# Side-chain recognition between a minibinder and a bacteriophage protein

The target is a bacteriophage protein from Pseudomonadota, or possibly one domain of it.

Target sequence: MTTKASTGLRNHMLATGSLKATLDGGFLELYGCPEVSIPATADAALDPAVHKLLARIYSDGTSAGLTLSATAADGFIEKLSTQTWTGTVIESGTVRFFRFVGASDAGGLSITLPRLQGTVARAGADLNITSVDLAVGAPQAVNFFSIALPAF

The binder is a miniprotein of 94 residues.

Starting binder sequence: GPSDVSDLSPDEAQDFLEDLLFSMYERALNSSLYVSGNVLQIVKKLHEKHGKPGLEKEVVEMFYEFRRELVSGGLDIRRFFRRFVRRFFPFRRQ

Here is the predicted structure of the unmutated complex.
């Protein structure tokens, strides 16, 4: 599985603004589901009966939106180094994927909302964390996060 | 357990590192937007437990070289992996 950019994210980057300008102020959402139920596109609606929100990641641990670095280098942009990206697990489960979404995105079917979706695992995923089995009440951090546009 | 990279044997750690870096390579080749989260943290942990001591700064520098080459289209992943392992790890299957 590869990283998926929603139609809205792609169109915004092509016509309206930068990747950073589009995603800044948003949140990283960690979802549990059966592996076969990971959405095939970032446009797809989430089904609350199947896709469980396990944690939302903030720059202050509770409410503040995430910020990407002020500059890019070598085709990469990064988590802003002065931020601590954390959240509290709100439902126990096995995390399978993330969405980076805007603050007002309810997870419905959309061709206009900017979303970045990727896999989560201990290794070999877009986002790698030390344990995929999250427990309600525990903290969850994302210490490094980078997005690149390959030259090819 | 095997979910913690510090619990791996040296042979398991070498296989894990190979899978980690080759999977980054394959995802970069197949993505128009490439995301990489926490890989450096894992590489640092593998080096701390299984690597040659005193090279922590150099591991980070060569990982950023890897990332830069990965997205530029010029990376020979097998040659890079052999260089990386030989320089930083005492693995027997080099």
């Amino acid at each position: 599985m590869t990283t998926k950019a929603s139609t809205g994210l792609r169109n915004h980057m092509l016509a309206t603004g930068s990747l950073k300008a589009t995603l800044d102020g948003g949140f990283l959402e960690l979802y549990g589901c059966p592996e076969v139920s990971i959405p095939a596109t970032a446009d797809a609606a989430l089904d609350p009966a199947v896709h469980k929100l396990l944690a939302r990641i903030y720059s202050d641990g509770t409410s503040a939106g995430l910020t990407l670095s002020a500059t890019a280098a070598d085709g990469f942009i990064e988590k802003l180094s002065t931020q601590t990206w954390t959240g509290t697990v709100i439902e126990s489960g096995t995390v399978r994927f993330f969405r980076f979404v805007g603050a007002s995105d309810a997870g419905g079917l959309s061709i206009t909302l900017p979303r970045l979706q990727g896999t989560v695992a201990r290794a070999g995923a877009d986002l790698n964390i030390t344990s995929v089995d999250l427990a309600v009440g525990a903290p969850q951090a994302v210490n490094f996060f980078s997005i690149a546009l390959p030259a090819f | 357990g095997p979910s913690d990279v510090s619990d791996l044997s040296p042979d398991e750690a070498q296989d894990f590192l190979e899978d980690l870096l080759f999977s980054m390579y394959e995802r970069a080749l197949n993505s128009s937007l490439y995301v990489s989260g926490n890989v450096l943290q894992i590489v640092k942990k593998l080096h701390e437990k299984h690597g040659k001591p005193g090279l922590e700064k150099e591991v980070v520098e060569m990982f950023y070289e890897f990332r830069r080459e990965l997205v530029s289209g010029g990376l020979d992943i097998r040659r890079f992996f052999r260089r990386f392992v030989r320089r930083f790890f005492p693995f027997r299957r080099q």

The site on the target centres on two strands, around Asn128 and Ser146, that offer backbone hydrogen bonds. Beside them lie a loop running from Arg122 to Asp126 and a nonpolar patch formed by Phe76, Pro150 and Phe152.

All structures and binding effects here are computed, and only experiments could confirm them. Each candidate is compared with the template, the best design so far.

1. L20A+S23D+L40E weakens the modelled interaction. In the binder's first helix, Ala20 loses leucine's contact with target Ala123, while Asp23 settles against target Gly124. In the second helix, Glu40 puts a charge beside target Phe144. Poorer nonpolar packing is a plausible cause.

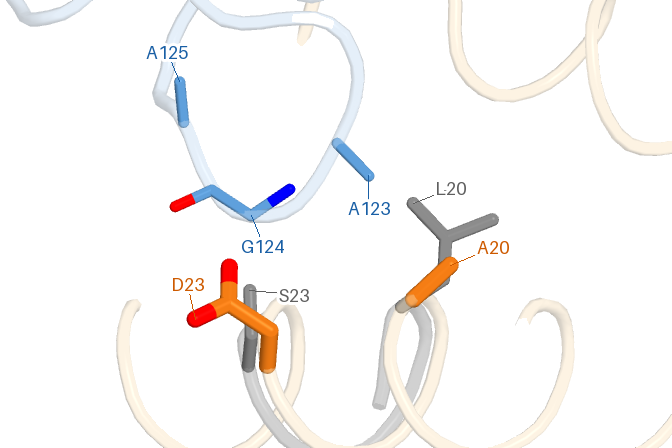
S23D and L20A near target Ala123, Gly124 and Ala125, with old side chains gray, new ones orange and target residues blue. Here and below, any dashes link polar atoms that lie close in one sampled model; some don't hold up in repeat predictions, and the text doesn't count them.

2. D4N leaves the modelled interaction about the same, and the template stays. Neither aspartate nor asparagine makes steady target contact from this position in the binder's N-terminal loop.

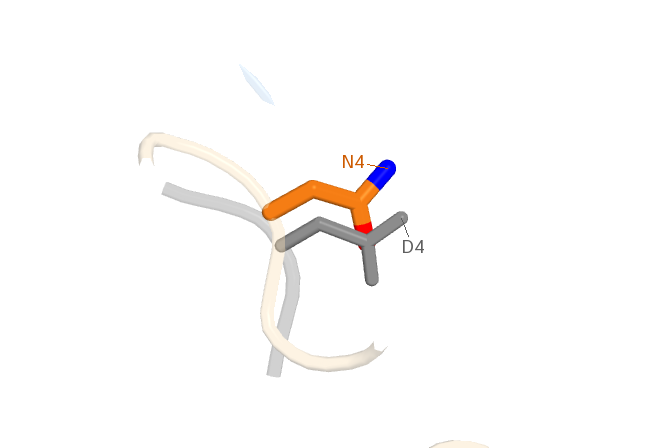
D4N, with no target residue close enough to be drawn.

3. With Q41D, the modelled interaction gets stronger, and this candidate becomes the template. Like glutamine, the second-helix aspartate hydrogen-bonds to target Asn143 and rests against Phe144. Elsewhere, binder Ser23 gains a hydrogen bond to the backbone of target Gly124. The unchanged local contacts do not explain the gain.

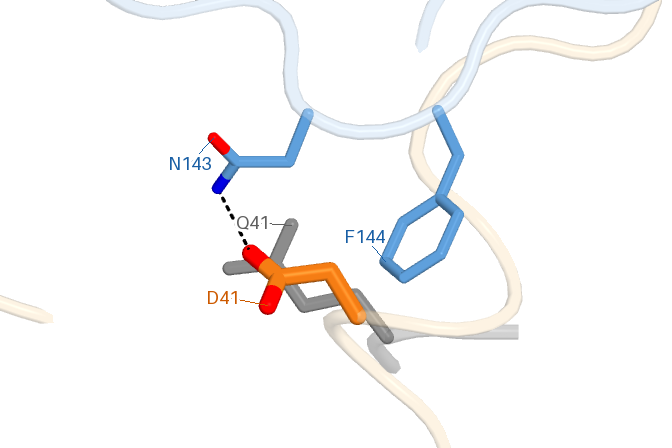
Q41D beside target Asn143 and Phe144.

4. D4G+N30T+R68A gives a weaker modelled interaction. Binder positions 4 and 30 have little target contact before or after. Ala68, in the third helix, still meets target Asp74, but the loss of a positive charge near that carboxylate may matter.

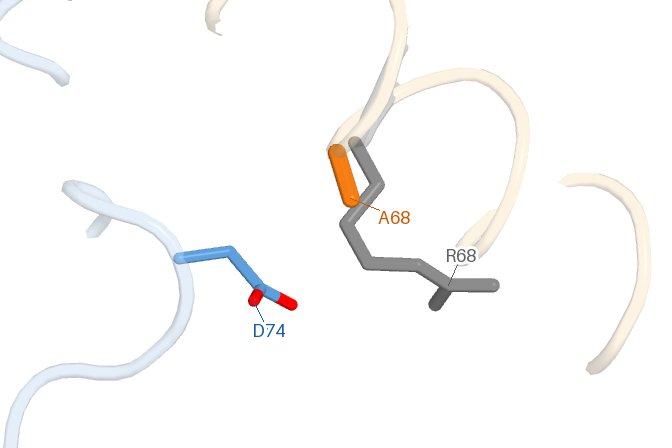
R68A beside target Asp74.

5. R27I+S31H+L70F makes the modelled interaction far weaker, and the binder can no longer be placed reliably. In the template, first-helix Arg27 forms a salt bridge with target Asp126 and a hydrogen bond to the Ala125 backbone. An isoleucine side chain can do neither, a likely cost, although larger residues at peripheral binder positions 31 and 70 may contribute.

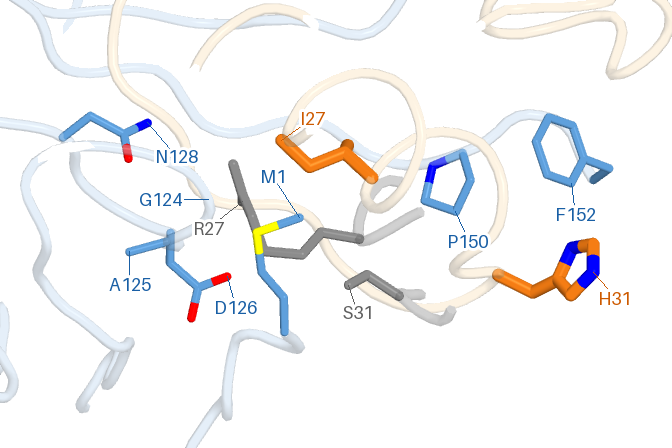
R27I and S31H with target residues including Ala125, Asp126 and Pro150.

6. After A28V+S32L+D41Y+V71A, the modelled interaction is far weaker, with no dependable bound arrangement. The template's Val71, in the third helix, lies against target Phe76 and Pro150, and alanine would cover less of them. Binder Asp41 also loses its carboxylate, and marginal positions 28 and 32 gain bulk, so the cause is unresolved.

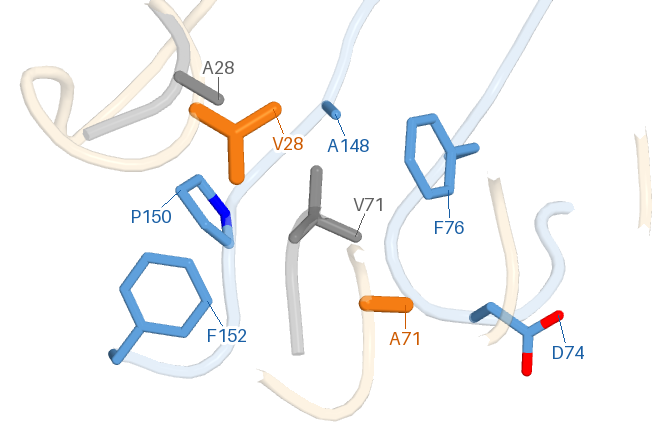
V71A and A28V near target Phe76, Pro150 and Phe152.

7. S3T+A28M+I42W greatly weakens the modelled interaction. Binder Thr3 stays peripheral, and Met28 gains packing against target Pro150 and Phe152. In the second helix, Ile42 sits against target Asn128, whereas Trp42 reaches Arg122 and Thr130. Binder Phe16, Tyr34 and Asn38 lose some contacts as others form, suggesting that added bulk disturbs the fit.

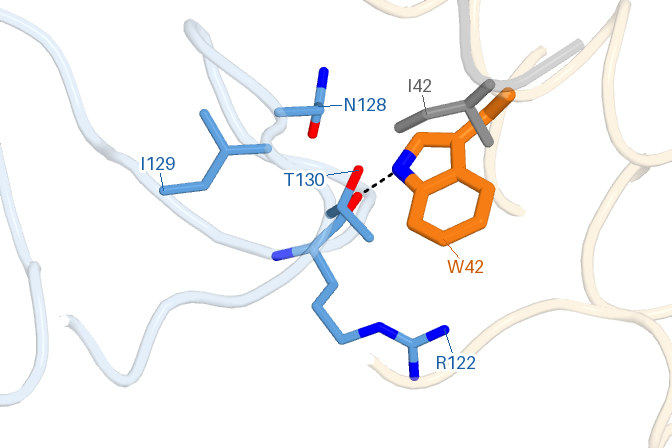
I42W among target Arg122, Asn128, Ile129 and Thr130.

8. For L20V+S23Y+S72A, the modelled interaction is much weaker. Binder Val20 keeps contact with target Ala123 but loses Asn128, and Ala72 remains marginal. Binder Tyr23 spreads over target Gly124 and Ala125, while binder Arg27 loses its hold on Ala125. The ring may be crowding out the arginine.

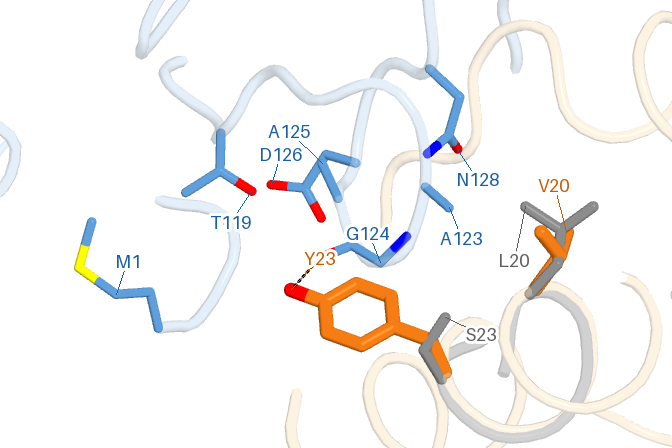
S23Y and L20V near target Ala123, Gly124, Ala125 and Asn128.

9. D4N+M24E+K44M strengthens the modelled interaction, and all three changes enter the template. Binder Asn4 lies against target Thr130 and Ser131, and neighbouring Val5 gains a backbone hydrogen bond with target Thr130 and packing against Arg122. Binder Glu24 only grazes the target, and Met44 makes no steady contact. The newly engaged N-terminal loop may explain the gain, but D4N alone is neutral in candidate 2, so any benefit from it seems to depend on context.

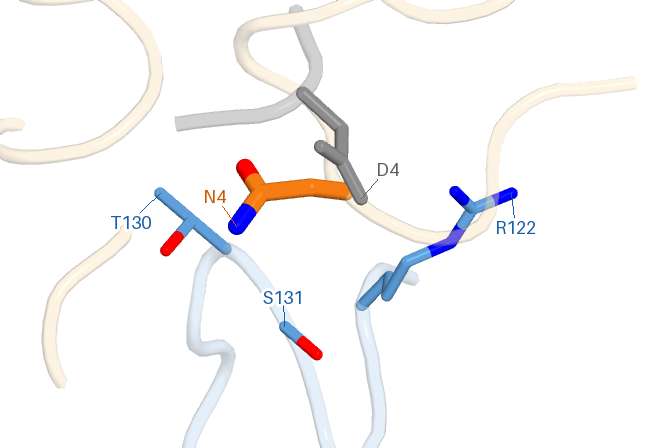
D4N near target Arg122, Thr130 and Ser131.

10. With E24I+G37S+D41E+S72D, the modelled interaction gets far weaker. Ser37 adds a side chain to the binder's strand, against target Leu127, and the backbone pairing with target Asn128 is altered. Binder Glu41 lacks aspartate's hydrogen bond to target Asn143, and binder Val5 releases target Arg122 and Thr130. Binder positions 24 and 72 make little contact. Crowding at the strand is one possible cause.

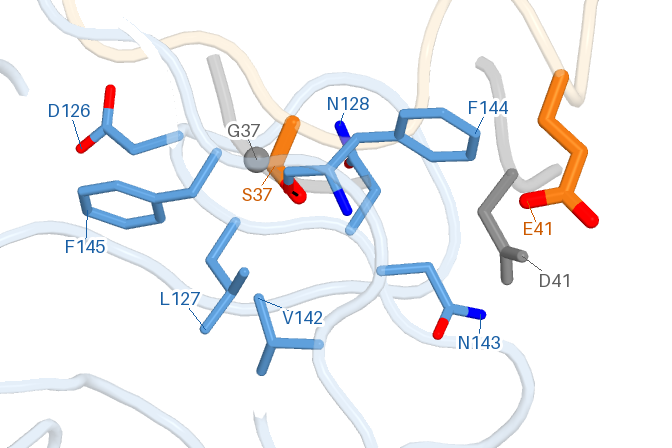
G37S and D41E near target Leu127, Asn128, Asn143 and Phe144.

11. A28Y+L29R+S36N+D41Y yields a stronger modelled interaction and becomes the template. In the first helix, Tyr28 covers target Phe76, Pro150 and Phe152, a patch alanine scarcely reaches, and hydrogen-bonds to the Ala151 backbone. Binder Tyr41 gives up the hydrogen bond to target Asn143 but extends its packing to Thr130. Binder Arg29 and Asn36 keep their predecessors' contacts. Aromatic coverage probably helps, though no change is isolated, and D41Y also appears in candidate 6 with the opposite result.

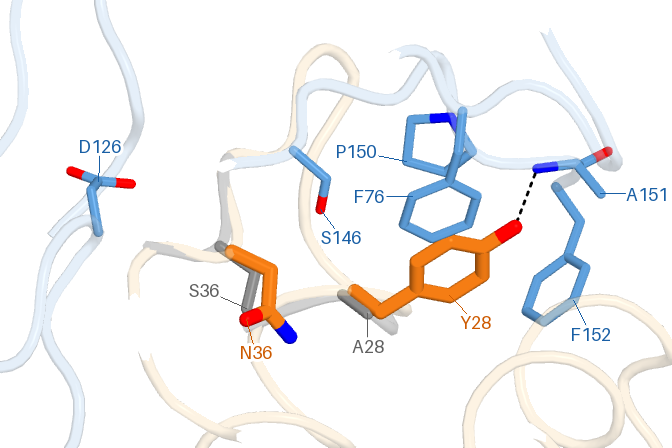
S36N and A28Y near target Phe76, Ser146, Pro150 and Phe152.

12. N36D leaves the modelled interaction essentially unchanged and is not carried forward. This strand residue bonds to target Ser146 through its own backbone, which presumably explains why amide and carboxylate serve equally.

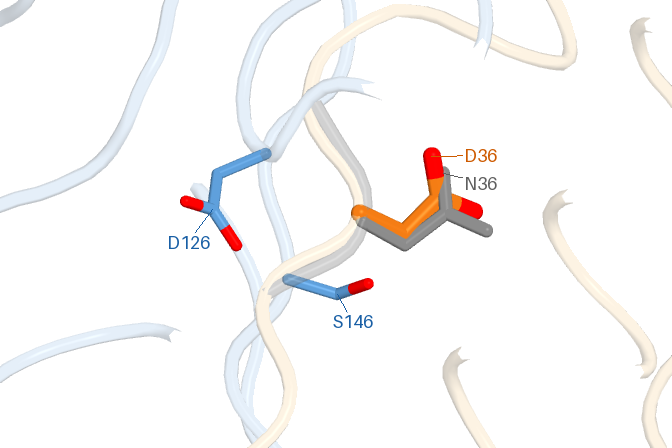
N36D beside target Asp126 and Ser146.

13. D19S+R27K+N38L sharply weakens the modelled interaction. Asn38, just after the binder's strand, hydrogen-bonds to the backbone of target Asn128, Asn143 and Phe144, whereas Leu38 has no steady contact. Binder Lys27 bonds to the backbone of target Asp126 but lacks arginine's salt bridge, and position 19 stays marginal. The lost polar network is the likely cause.

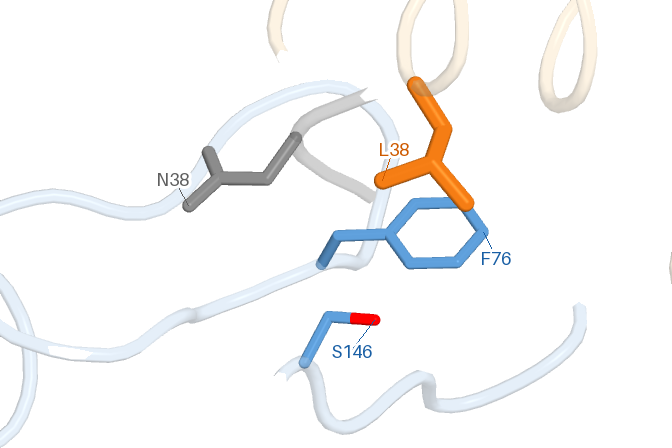
N38L, with the old binder laid onto the new pose and target Phe76 and Ser146 drawn.

14. Under S3Q+Y28I+N36Q+G37N, the modelled interaction becomes much weaker. Binder Gln3 loses the backbone hydrogen bond to target Arg122, and binder Ile28 lacks tyrosine's contacts with target Phe76 and Ala151. Binder Gln36 and Asn37 preserve the strand pairing, but Asn37 presses against target Asp126, Leu127 and Phe145. Reduced coverage and crowding could both contribute.

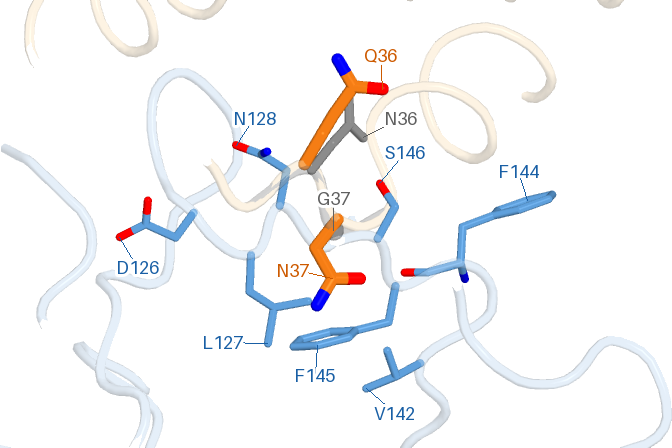
G37N and N36Q near target Asp126, Leu127, Phe145 and Ser146.

15. S3K+L33K+N36H produces a far weaker modelled interaction. Binder Lys3 and His36 keep their backbone hydrogen bonds and add contacts with target Asp133 and Phe76, respectively. Lys33, in the loop before the binder's strand, loses leucine's packing and backbone hydrogen bond with target Thr3. That loss may outweigh the additions.

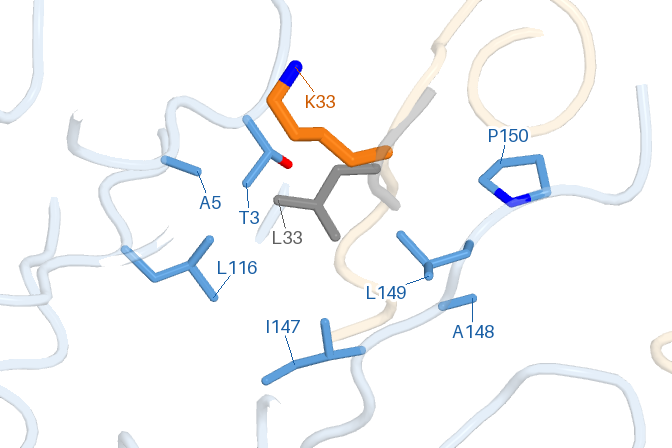
L33K near target Thr3, Ala148, Leu149 and Pro150.

The best design is candidate 11, predicted to bind far more strongly than the start, in a confidently modelled complex. Relative to the start, it carries D4N+M24E+A28Y+L29R+S36N+Q41Y+K44M.

Final binder sequence: GPSNVSDLSPDEAQDFLEDLLFSEYERYRNSSLYVNGNVLYIVMKLHEKHGKPGLEKEVVEMFYEFRRELVSGGLDIRRFFRRFVRRFFPFRRQ

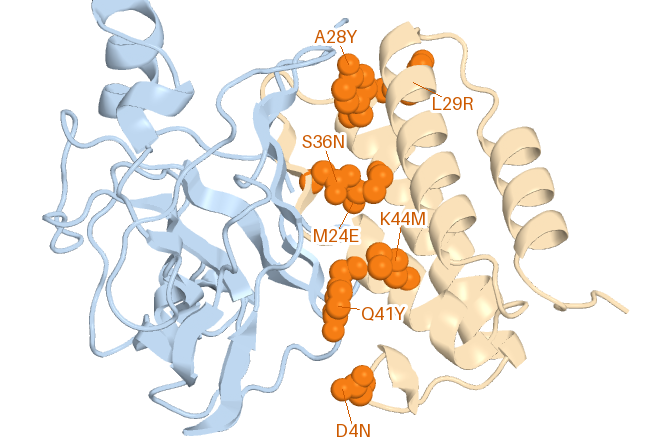
The final complex, with the target pale blue, the binder pale orange and side chains that differ from the start as orange spheres.

The predictions favor a binder whose strand, residues 34 to 37, pairs with the target backbone at Ala148, Ser146, Asp126 and Asn128. On the binder, they favor nonpolar Val35, compact Gly37 and hydrogen-bonding Asn38, with Arg27 facing target Asp126. Binder position 36 accepts asparagine or aspartate.

Around this core, the favored binder has Tyr28 on the patch at target Pro150, Leu40 and Tyr41 against target Phe144, and an N-terminal loop along target Arg122 and Thr130. It keeps aliphatic side chains at positions 20, 33 and 42. The predictions argue against a side chain at binder position 37, large rings at 23 or 42, charges at 33 or 40, shortening Leu20, and replacing Arg27 or Asn38. These warnings all come from combined changes, so each remains an inference.